The target was a bacterial helix-turn-helix transcriptional regulator: MSEPGQPVFGEIIRDSRKKRGWSQTELGEKAGVSRPTIARVEANNDVTTATIAKIAHALGLTLELKGGD

The starting antibody Fv, with its heavy (H:) and light (L:) chains each numbered sequentially, was: VH: QVQLQQSGPRLVRPSQTLSLTCAISGDSVSNRDEEWSWIRQSPSRGLEWLGRTYPFFSWNNDYAVSVKSRITVNPDTSRNQFTLQLNSVTPEDTALYYCARIGGDKGGVPANGIDYWGQGTLVTVSS VL: QSALTQPASVSGSPGQSITISCTGTSSDVGSGNLVNWYQQHPDKAPKVLLYEVSKRPSGVSSRFSGSKSGNTASLTISGLQAEDQADYHCSSLDSNDNWVFGGGTKLTVL

Folding the sequences together gives this model.
């Protein structure tokens, strides 16, 4: 389990990228961010929501907030 | 099987340029899944990442702050190799130099880890 | 001086467990999970042992495990064997997209 307050969607992004057969470099080019930024996101580092939105858009993913129980 | 073979001089005089070459077999320097780096090792500083080159739109280079003013890392796609040039060397640049591949996770290689290293070249900077 | 702090040496007996620490800052180890460990036997190039804190490449024994809390990453080697005697290096990507390394830890198996 990740620590409280850390993002946990890196595996979703990595799996979606791999499903398309894209390298981290190719995703970075499509999202307008550097390869190290992709690496950070996929490893569940803290990044800005603007960065996540760019990556999600490039992958055709929707970023949503859901309430907890 | 991926193999990295280094070549270059082992003795360089102070103020000269250190130049090393890393020839790649079993992979392409243009493979967009990877990045290519130079790393050196000395007793006083341990391992030290120097810089990288990788395809990004055309080619991108990133360099360690400590050497950024003196370093160039270039791909050579026609020879399937990449090079290190470190200008204005001093005896503090004496080290064991490695070229390295940082693999992507496509095809099962470790993401963002160095999975292949060259054999190492001990470069001495002295008069 | 290295960017990340490791103990200079650690020792243990065959069959014991040992842990090697790697302490950085909020700008490197503390910034996320791009933390790697490398094993280096004498006169050989390092090889990746762990990546992304705790992930093992194919062929690396489950005796090697990793963790991270705050600015400190840890490598644990359980069931020490003579072949584990080597230098161990941690690395992290920092906020400038540079890879930074620890000073290395010499593990002696007695």
């Amino acid at each position: 389990m990740s620590e409280p307050g850390q993002p946990v969607f890196g595996e979703i992004i990595r799996d979606s990228r791999k499903k398309r057969g894209w390298s981290q470099t190719e995703l970075g080019e499509k999202a307008g961010v550097s390869r190290p930024t992709i690496a950070r996101v996929e490893a569940n580092n803290d990044v800005t929501t603007a960065t996540i939105a760019k990556i999600a858009h490039a992958l055709g993913l929707t970023l949503e907030l859901k309430g907890g129980d | 099987q991926v193999q990295l073979q280094q070549s270059g001089p082992r003795l360089v005089r102070p103020s000269q340029t250190l130049s090393l070459t890393c020839a790649i077999s079993g992979d392409s320097v243009s493979n967009r899944d990877e990045e290519w780096s130079w790393i050196r090792q000395s007793p006083s500083r341990g391992l030290e990442w120097l810089g990288r080159t990788y395809p990004f739109f055309s080619w991108n280079n990133d360099y360690a702050v400590s050497v950024k003013s003196r370093i160039t890392v270039n791909p050579d796609t026609s020879r399937n190799q990449f090079t290190l040039q470190l200008n204005s060397v001093t005896p503090e640049d004496t080290a064991l130099y490695y070229c390295a591949r940082i693999g992507g996770d496509k095809g099962g290689v470790p993401a963002n880890g160095i999975d292949y290293w060259g054999q190492g070249t001990l470069v001495t900077v002295s008069s | 001086q290295s960017a990340l702090t490791q103990p200079a040496s650690v020792s243990g007996s065959p069959g014991q467990s040992i842990t090697i620490s790697c302490t950085g800052t909020s700008s490197d180890v503390g910034s996320g999970n791009l933390v790697n460990w490398y094993q280096q036997h004498p006169d050989k190039a390092p090889k990746v042992l762990l990546y992304e804190v705790s992930k093992r490449p194919s062929g690396v024994s489950s005796r090697f495990s990793g963790s991270k809390s705050g600015n400190t990453a840890s490598l644990t080697i359980s069931g020490l064997q003579a072949e584990d005697q080597a230098d161990y290096h941690c690395s992290s990507l920092d906020s400038n997209d540079n890879w930074v390394f620890g000073g290395g830890t010499k593990l002696t198996v007695l």

Every structure and binding outcome here came from prediction, not measurement.

The first trial swapped L:Asn33 to Asp. The asparagine had rested against the target's Ala43 and hydrogen-bonded to its backbone and to target Asn45. The swap was predicted to be tolerated, and the starting design remained the parent sequence, the best so far. Aspartate held both partners through its main chain, which probably made the side chain less important.

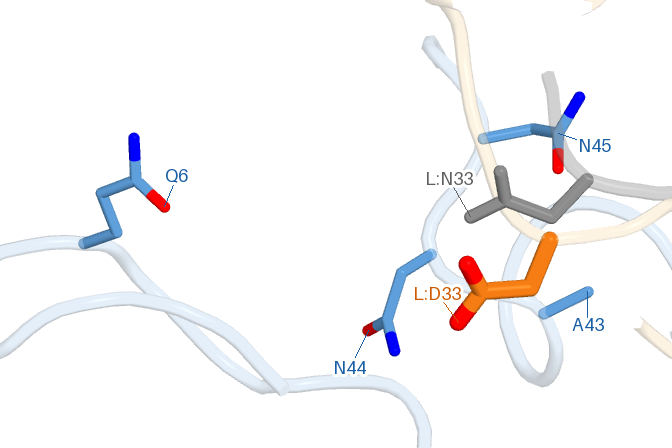
L:Asn33 to Asp beside target Ala43, Asn44 and Asn45, with the old side chain gray, the new one orange and target residues blue. Only one of the repeated predictions is pictured each time, with dashes for its possible hydrogen bonds; some don't hold up in repeat predictions, and the text doesn't count them.

Trial two combined H:Asp105 to Tyr, L:Lys55 to Gln and L:Ser95 to Glu. The aspartate had formed salt bridges with target Arg14, Arg17 and Lys18, the lysine had paired with target Glu11, and the serine had grazed target Arg40. The variant scored below the parent sequence. It had no reliable pose, though losing those charge pairs was a plausible cause.

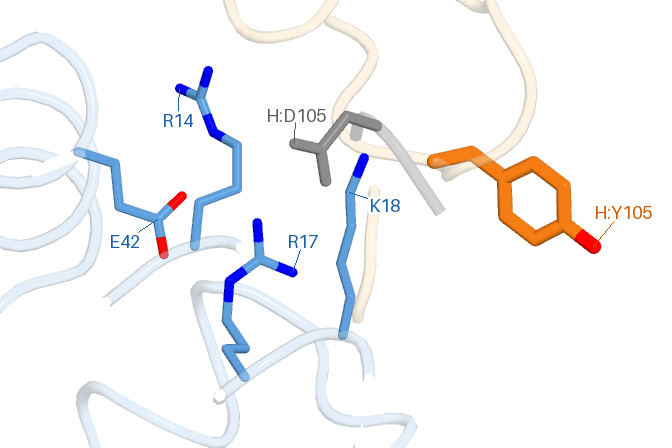
H:Asp105 to Tyr, laid onto the parent's pose, near target Arg14, Arg17 and Lys18.

Next came H:Gly103 to Arg, H:Asn112 to Asp and, again, L:Asn33 to Asp. The glycine had brushed target Arg35, H:Asn112 had hydrogen-bonded to it, and L:Asn33 had held target Ala43 and Asn45. Predicted affinity increased greatly, and this became the parent sequence. Neither new heavy-chain residue made a steady contact, while L:Asp33 kept its partners. Elsewhere, H:Asp33 gained a hydrogen bond to target Thr25, and H:Arg52 settled against target Pro36. The benefit may have been indirect, and no single swap could be credited.

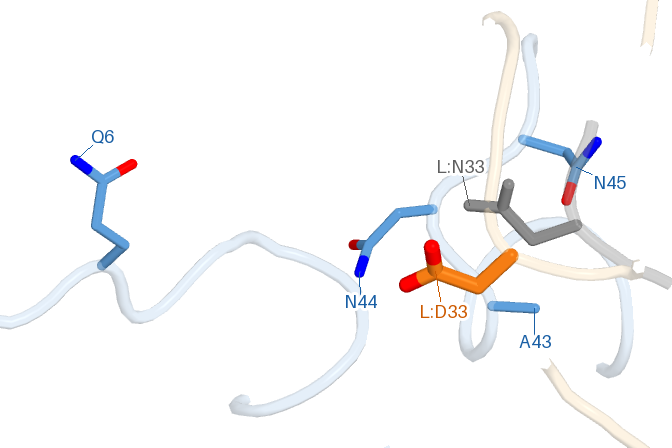
L:Asn33 to Asp with target Ala43, Asn44 and Asn45.

Trial four swapped H:Asp105 to Glu, L:Ser31 to Ile and L:Leu34 to Trp. On the target, the aspartate had engaged Arg17, Lys18 and Gln24, the serine had skimmed Asn44 through Asp46, and the leucine had lain against Arg40, Ala43 and Asn45. Together the swaps were predicted to weaken binding severely. No dependable pose emerged; perhaps the larger side chains crowded the interface.

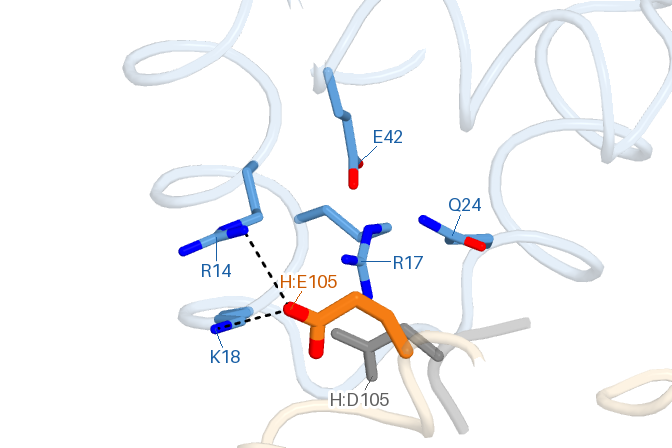
H:Asp105 to Glu among target Arg17, Lys18 and Gln24.

In trial five, H:Arg52 to Ser replaced a side chain that had leaned on target Pro36, close to the like-charged target Arg40. Predicted affinity decreased. Serine made no lasting contact, suggesting that the arginine had contributed more than any repulsion cost.

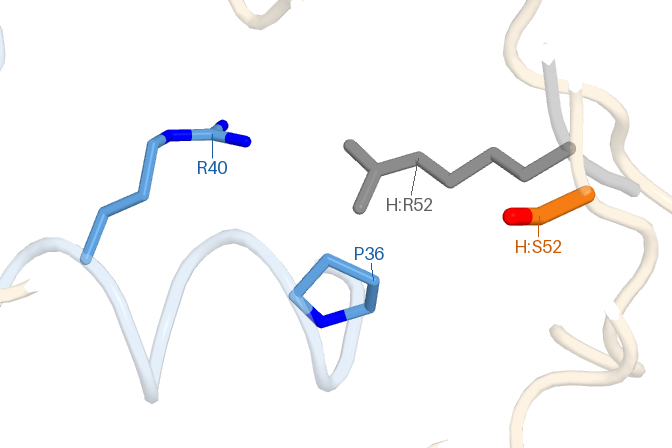
H:Arg52 to Ser near target Pro36 and Arg40.

Trial six changed H:Ile102 to Glu, where the isoleucine had only just reached target Arg35. This scored far above the parent sequence and took its place. The glutamate had no steady target contact, but H:Asp33 gained a hydrogen bond to target Ser23, while H:Glu35 packed against target Arg35 and H:Phe56 against target Gly28. Extra negative charge near that arginine may have helped neighboring residues settle.

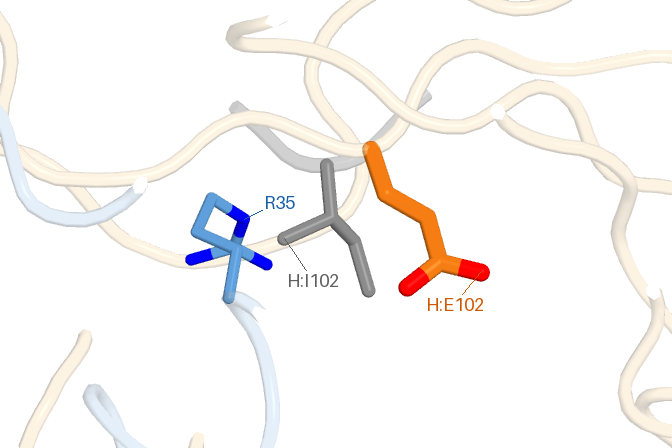
H:Ile102 to Glu near target Arg35.

The seventh trial swapped L:Ser31 to His. By now the serine was hydrogen-bonded to target Asn45 and the backbone of target Asp46. The swap was predicted to be highly damaging. Histidine kept those bonds and reached target Arg40, but L:Leu34 lost its backbone bond to target Asn45, as did L:Asp94 to target Arg40. The ring probably displaced its neighbors.

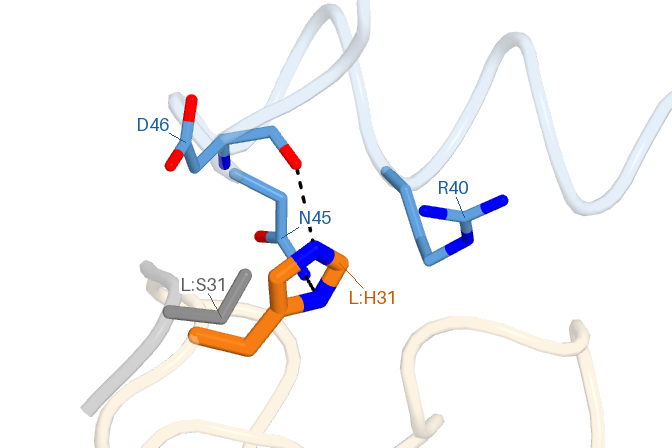
L:Ser31 to His beside target Arg40, Asn45 and Asp46.

Trial eight brought together H:Phe57 to Asp, L:Leu34 to Glu and L:Asp97 to Ser. On the target, the phenylalanine had touched Glu29, the leucine had covered Ala39, Arg40 and Ala43, and the aspartate had hydrogen-bonded to Ser34 and Thr37 while pairing with Arg40. Predicted affinity decreased sharply, and the complex could not be placed with confidence. Possible causes included acids facing a glutamate and an alanine patch, and the missing salt bridge.

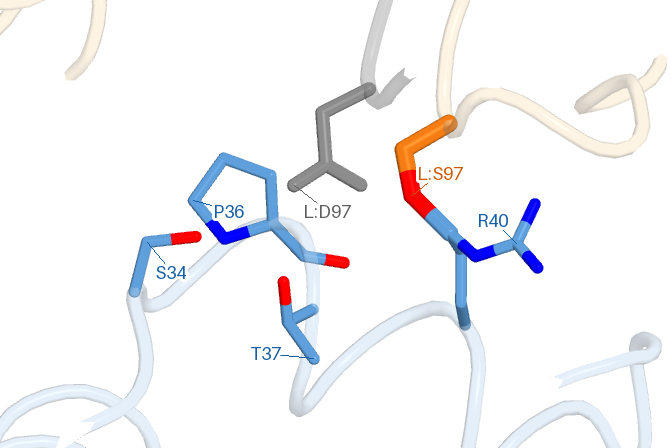
L:Asp97 to Ser with target Ser34, Pro36, Thr37 and Arg40.

In trial nine, the swaps were H:Asp33 to Tyr, H:Arg103 to Lys and L:Asp94 to Asn. H:Asp33 had hydrogen-bonded to target Ser23 and Thr25, the arginine had grazed target Arg35, and the L:Asp94 backbone had bonded to target Arg40. The result scored far below the parent sequence, without a trustworthy pose. Tyrosine may have fitted poorly where a compact carboxylate had served, but its effect was not isolated.

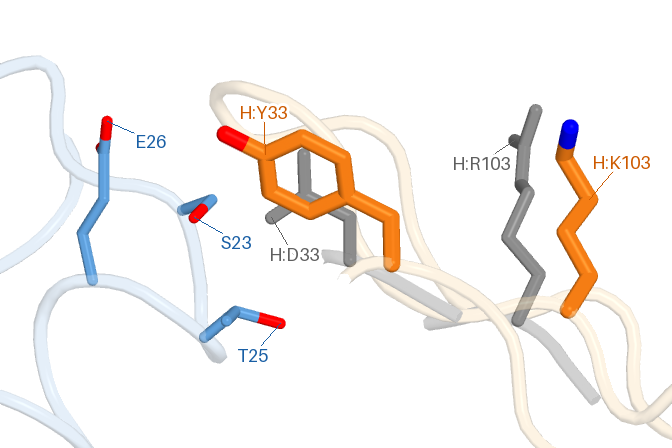
H:Asp33 to Tyr and H:Arg103 to Lys, with target Ser23, Thr25 and Glu26.

Trial ten combined H:Arg32 to Thr, L:Ser95 to Gln and L:Asp97 to Phe. On the target, the arginine had paired with Glu29, the serine's backbone had bonded to Arg40, and the aspartate had linked Ser34, Thr37 and Arg40. This set was predicted to impair binding greatly. Threonine kept only a backbone bond to target Thr25, glutamine scarcely reached target Arg40, and phenylalanine offered packing alone. That packing apparently could not replace the lost salt bridges and hydrogen bonds.

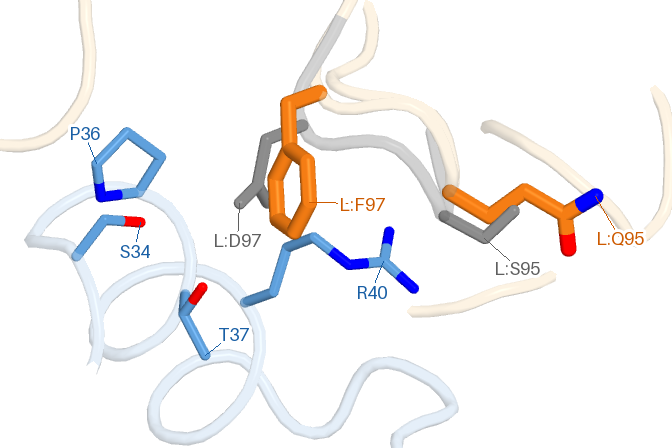
L:Asp97 to Phe and L:Ser95 to Gln near target Pro36, Thr37 and Arg40.

Then came H:Asp33 to Phe, H:Asp112 to Arg and L:Leu34 to Asn. Their respective target partners had been Ser23 and Thr25, Arg35 through what was now a salt bridge, and the patch around Ala43. The combination was predicted to be severely damaging. With no convincing pose, lost hydrogen bonds, repulsion between arginines and poorer hydrophobic packing all remained candidates.

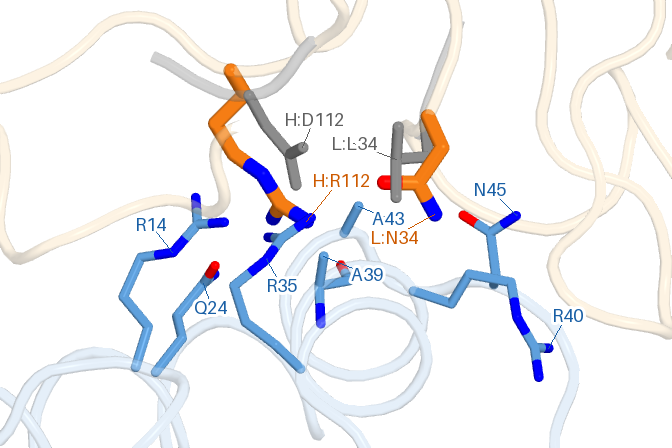
L:Leu34 to Asn and H:Asp112 to Arg, laid onto the parent's pose, with target Arg35, Ala39, Arg40 and Ala43.

Trial twelve swapped H:Arg52 to Glu; in this parent sequence, the arginine only brushed target Pro36. Predicted affinity decreased steeply. Glutamate brushed the same proline, and H:Glu102 gained a salt bridge to target Arg35, but H:Asp33 lost its bond to target Ser23 and L:Ser31 a bond to target Asp46. The local contact did not explain the outcome; the charge reversal may have shifted the wider fit.

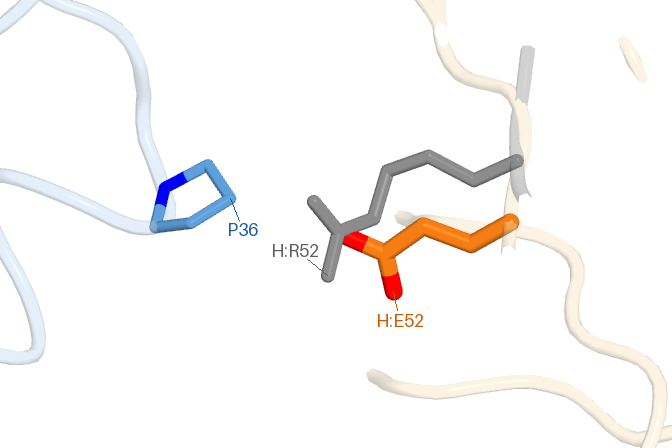
H:Arg52 to Glu beside target Pro36.

In trial thirteen, L:Ser95 to Asp altered a residue whose backbone had bonded to target Arg40. It scored about level with the parent sequence and was not carried forward. The bond survived, presumably because it did not depend on the side chain.

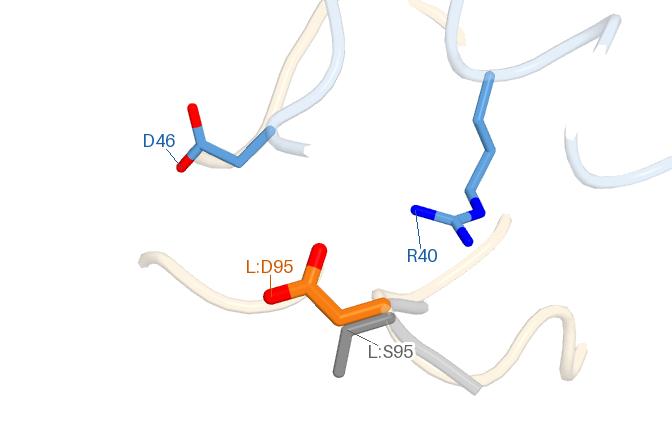
L:Ser95 to Asp near target Arg40 and Asp46.

Trial fourteen changed H:Arg52 to Phe, again at the glancing contact with target Pro36. The swap was predicted to weaken binding greatly. The ring packed against the proline, yet L:Ser31 lost its bonds to target Asp46, and H:Phe57 left target Glu29. Better local packing seemed to come at the expense of contacts elsewhere.

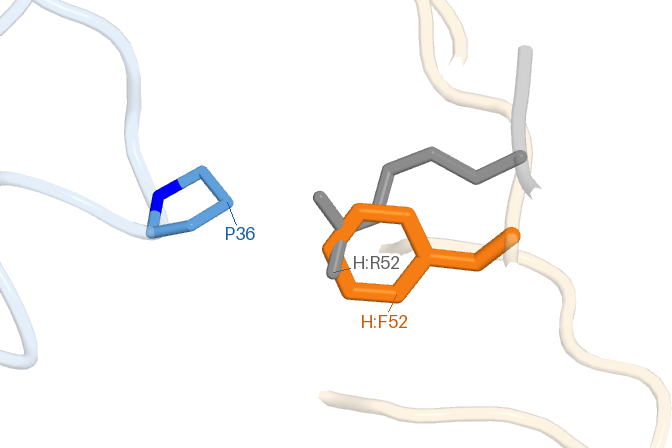
H:Arg52 to Phe beside target Pro36.

Trial fifteen swapped L:Asp33 to His. The aspartate had rested on target Ala43, with main-chain bonds to it and to target Asn45. The variant scored far below the parent sequence and gave no reliable pose. Since asparagine and aspartate had both fitted, the ring may have been too bulky.

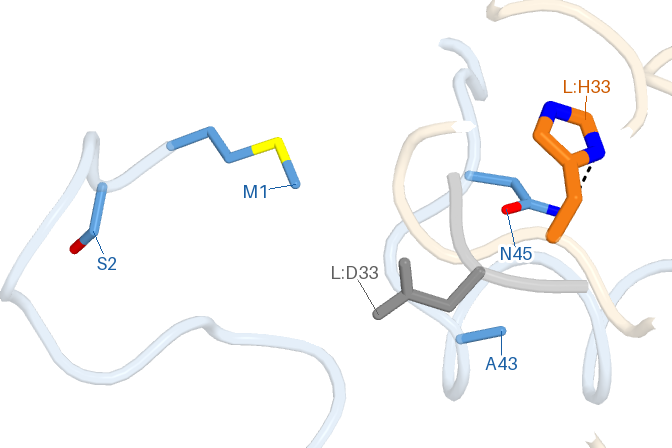
L:Asp33 to His with target Ala43 and Asn45.

Trial sixteen combined H:Arg32 to Tyr, H:Asp33 to Tyr and L:Asp97 to Leu. On the target, the arginine had paired with Glu29, H:Asp33 had bonded to Ser23 and Thr25, and L:Asp97 had held Ser34, Thr37 and Arg40. These swaps were predicted to impair binding severely. The pose was uncertain, but removing the charged groups behind those contacts was a likely reason.

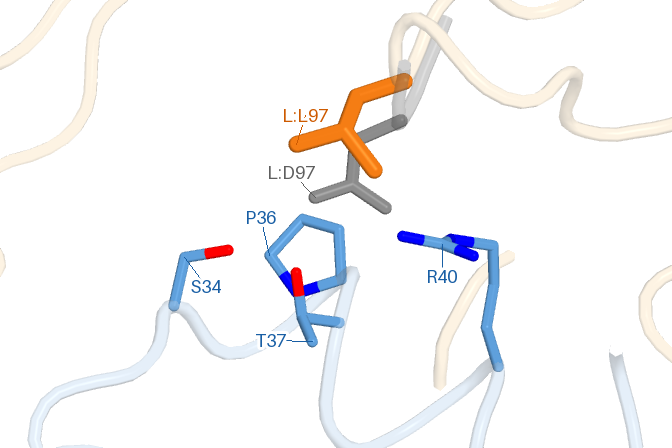
L:Asp97 to Leu, laid onto the parent's pose, near target Ser34, Pro36, Thr37 and Arg40.

The best design came from trial six and scored far above the start. It carried H:Ile102 to Glu, H:Gly103 to Arg, H:Asn112 to Asp and L:Asn33 to Asp: VH: QVQLQQSGPRLVRPSQTLSLTCAISGDSVSNRDEEWSWIRQSPSRGLEWLGRTYPFFSWNNDYAVSVKSRITVNPDTSRNQFTLQLNSVTPEDTALYYCARERGDKGGVPADGIDYWGQGTLVTVSS VL: QSALTQPASVSGSPGQSITISCTGTSSDVGSGDLVNWYQQHPDKAPKVLLYEVSKRPSGVSSRFSGSKSGNTASLTISGLQAEDQADYHCSSLDSNDNWVFGGGTKLTVL

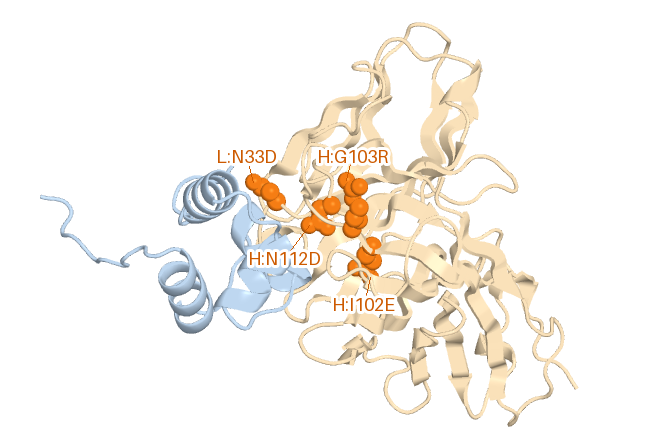
The whole final complex, with the target pale blue, the binder pale orange and side chains differing from the start as orange spheres.

Overall, the predictions favored acids facing the target's basic residues: H:Asp105 at Arg17 and Lys18, L:Glu52 at Arg14, L:Asp97 at Arg40, and H:Glu35 and H:Asp112 at Arg35, with H:Glu102 nearby. H:Arg32 supplied the opposite charge for target Glu29. Compact polar side chains suited the hydrogen-bonding sites, with H:Asp33 at target Ser23 and Thr25, and L:Ser31 and L:Asp33 along target Ala43 through Asp46. Hydrophobic packing came from L:Leu34 at target Ala39 and Ala43, and from H:Phe56 and H:Phe57 around target Glu29. Many of these positions were changed only in groups, or never, so their individual roles remained inferences.

The predictions argued against histidine at L:Ser31 or L:Asp33, against combinations that traded charged contacts for aromatic or greasy side chains, and against replacing H:Arg52, which outscored serine, glutamate and phenylalanine despite hardly touching the target in the final design.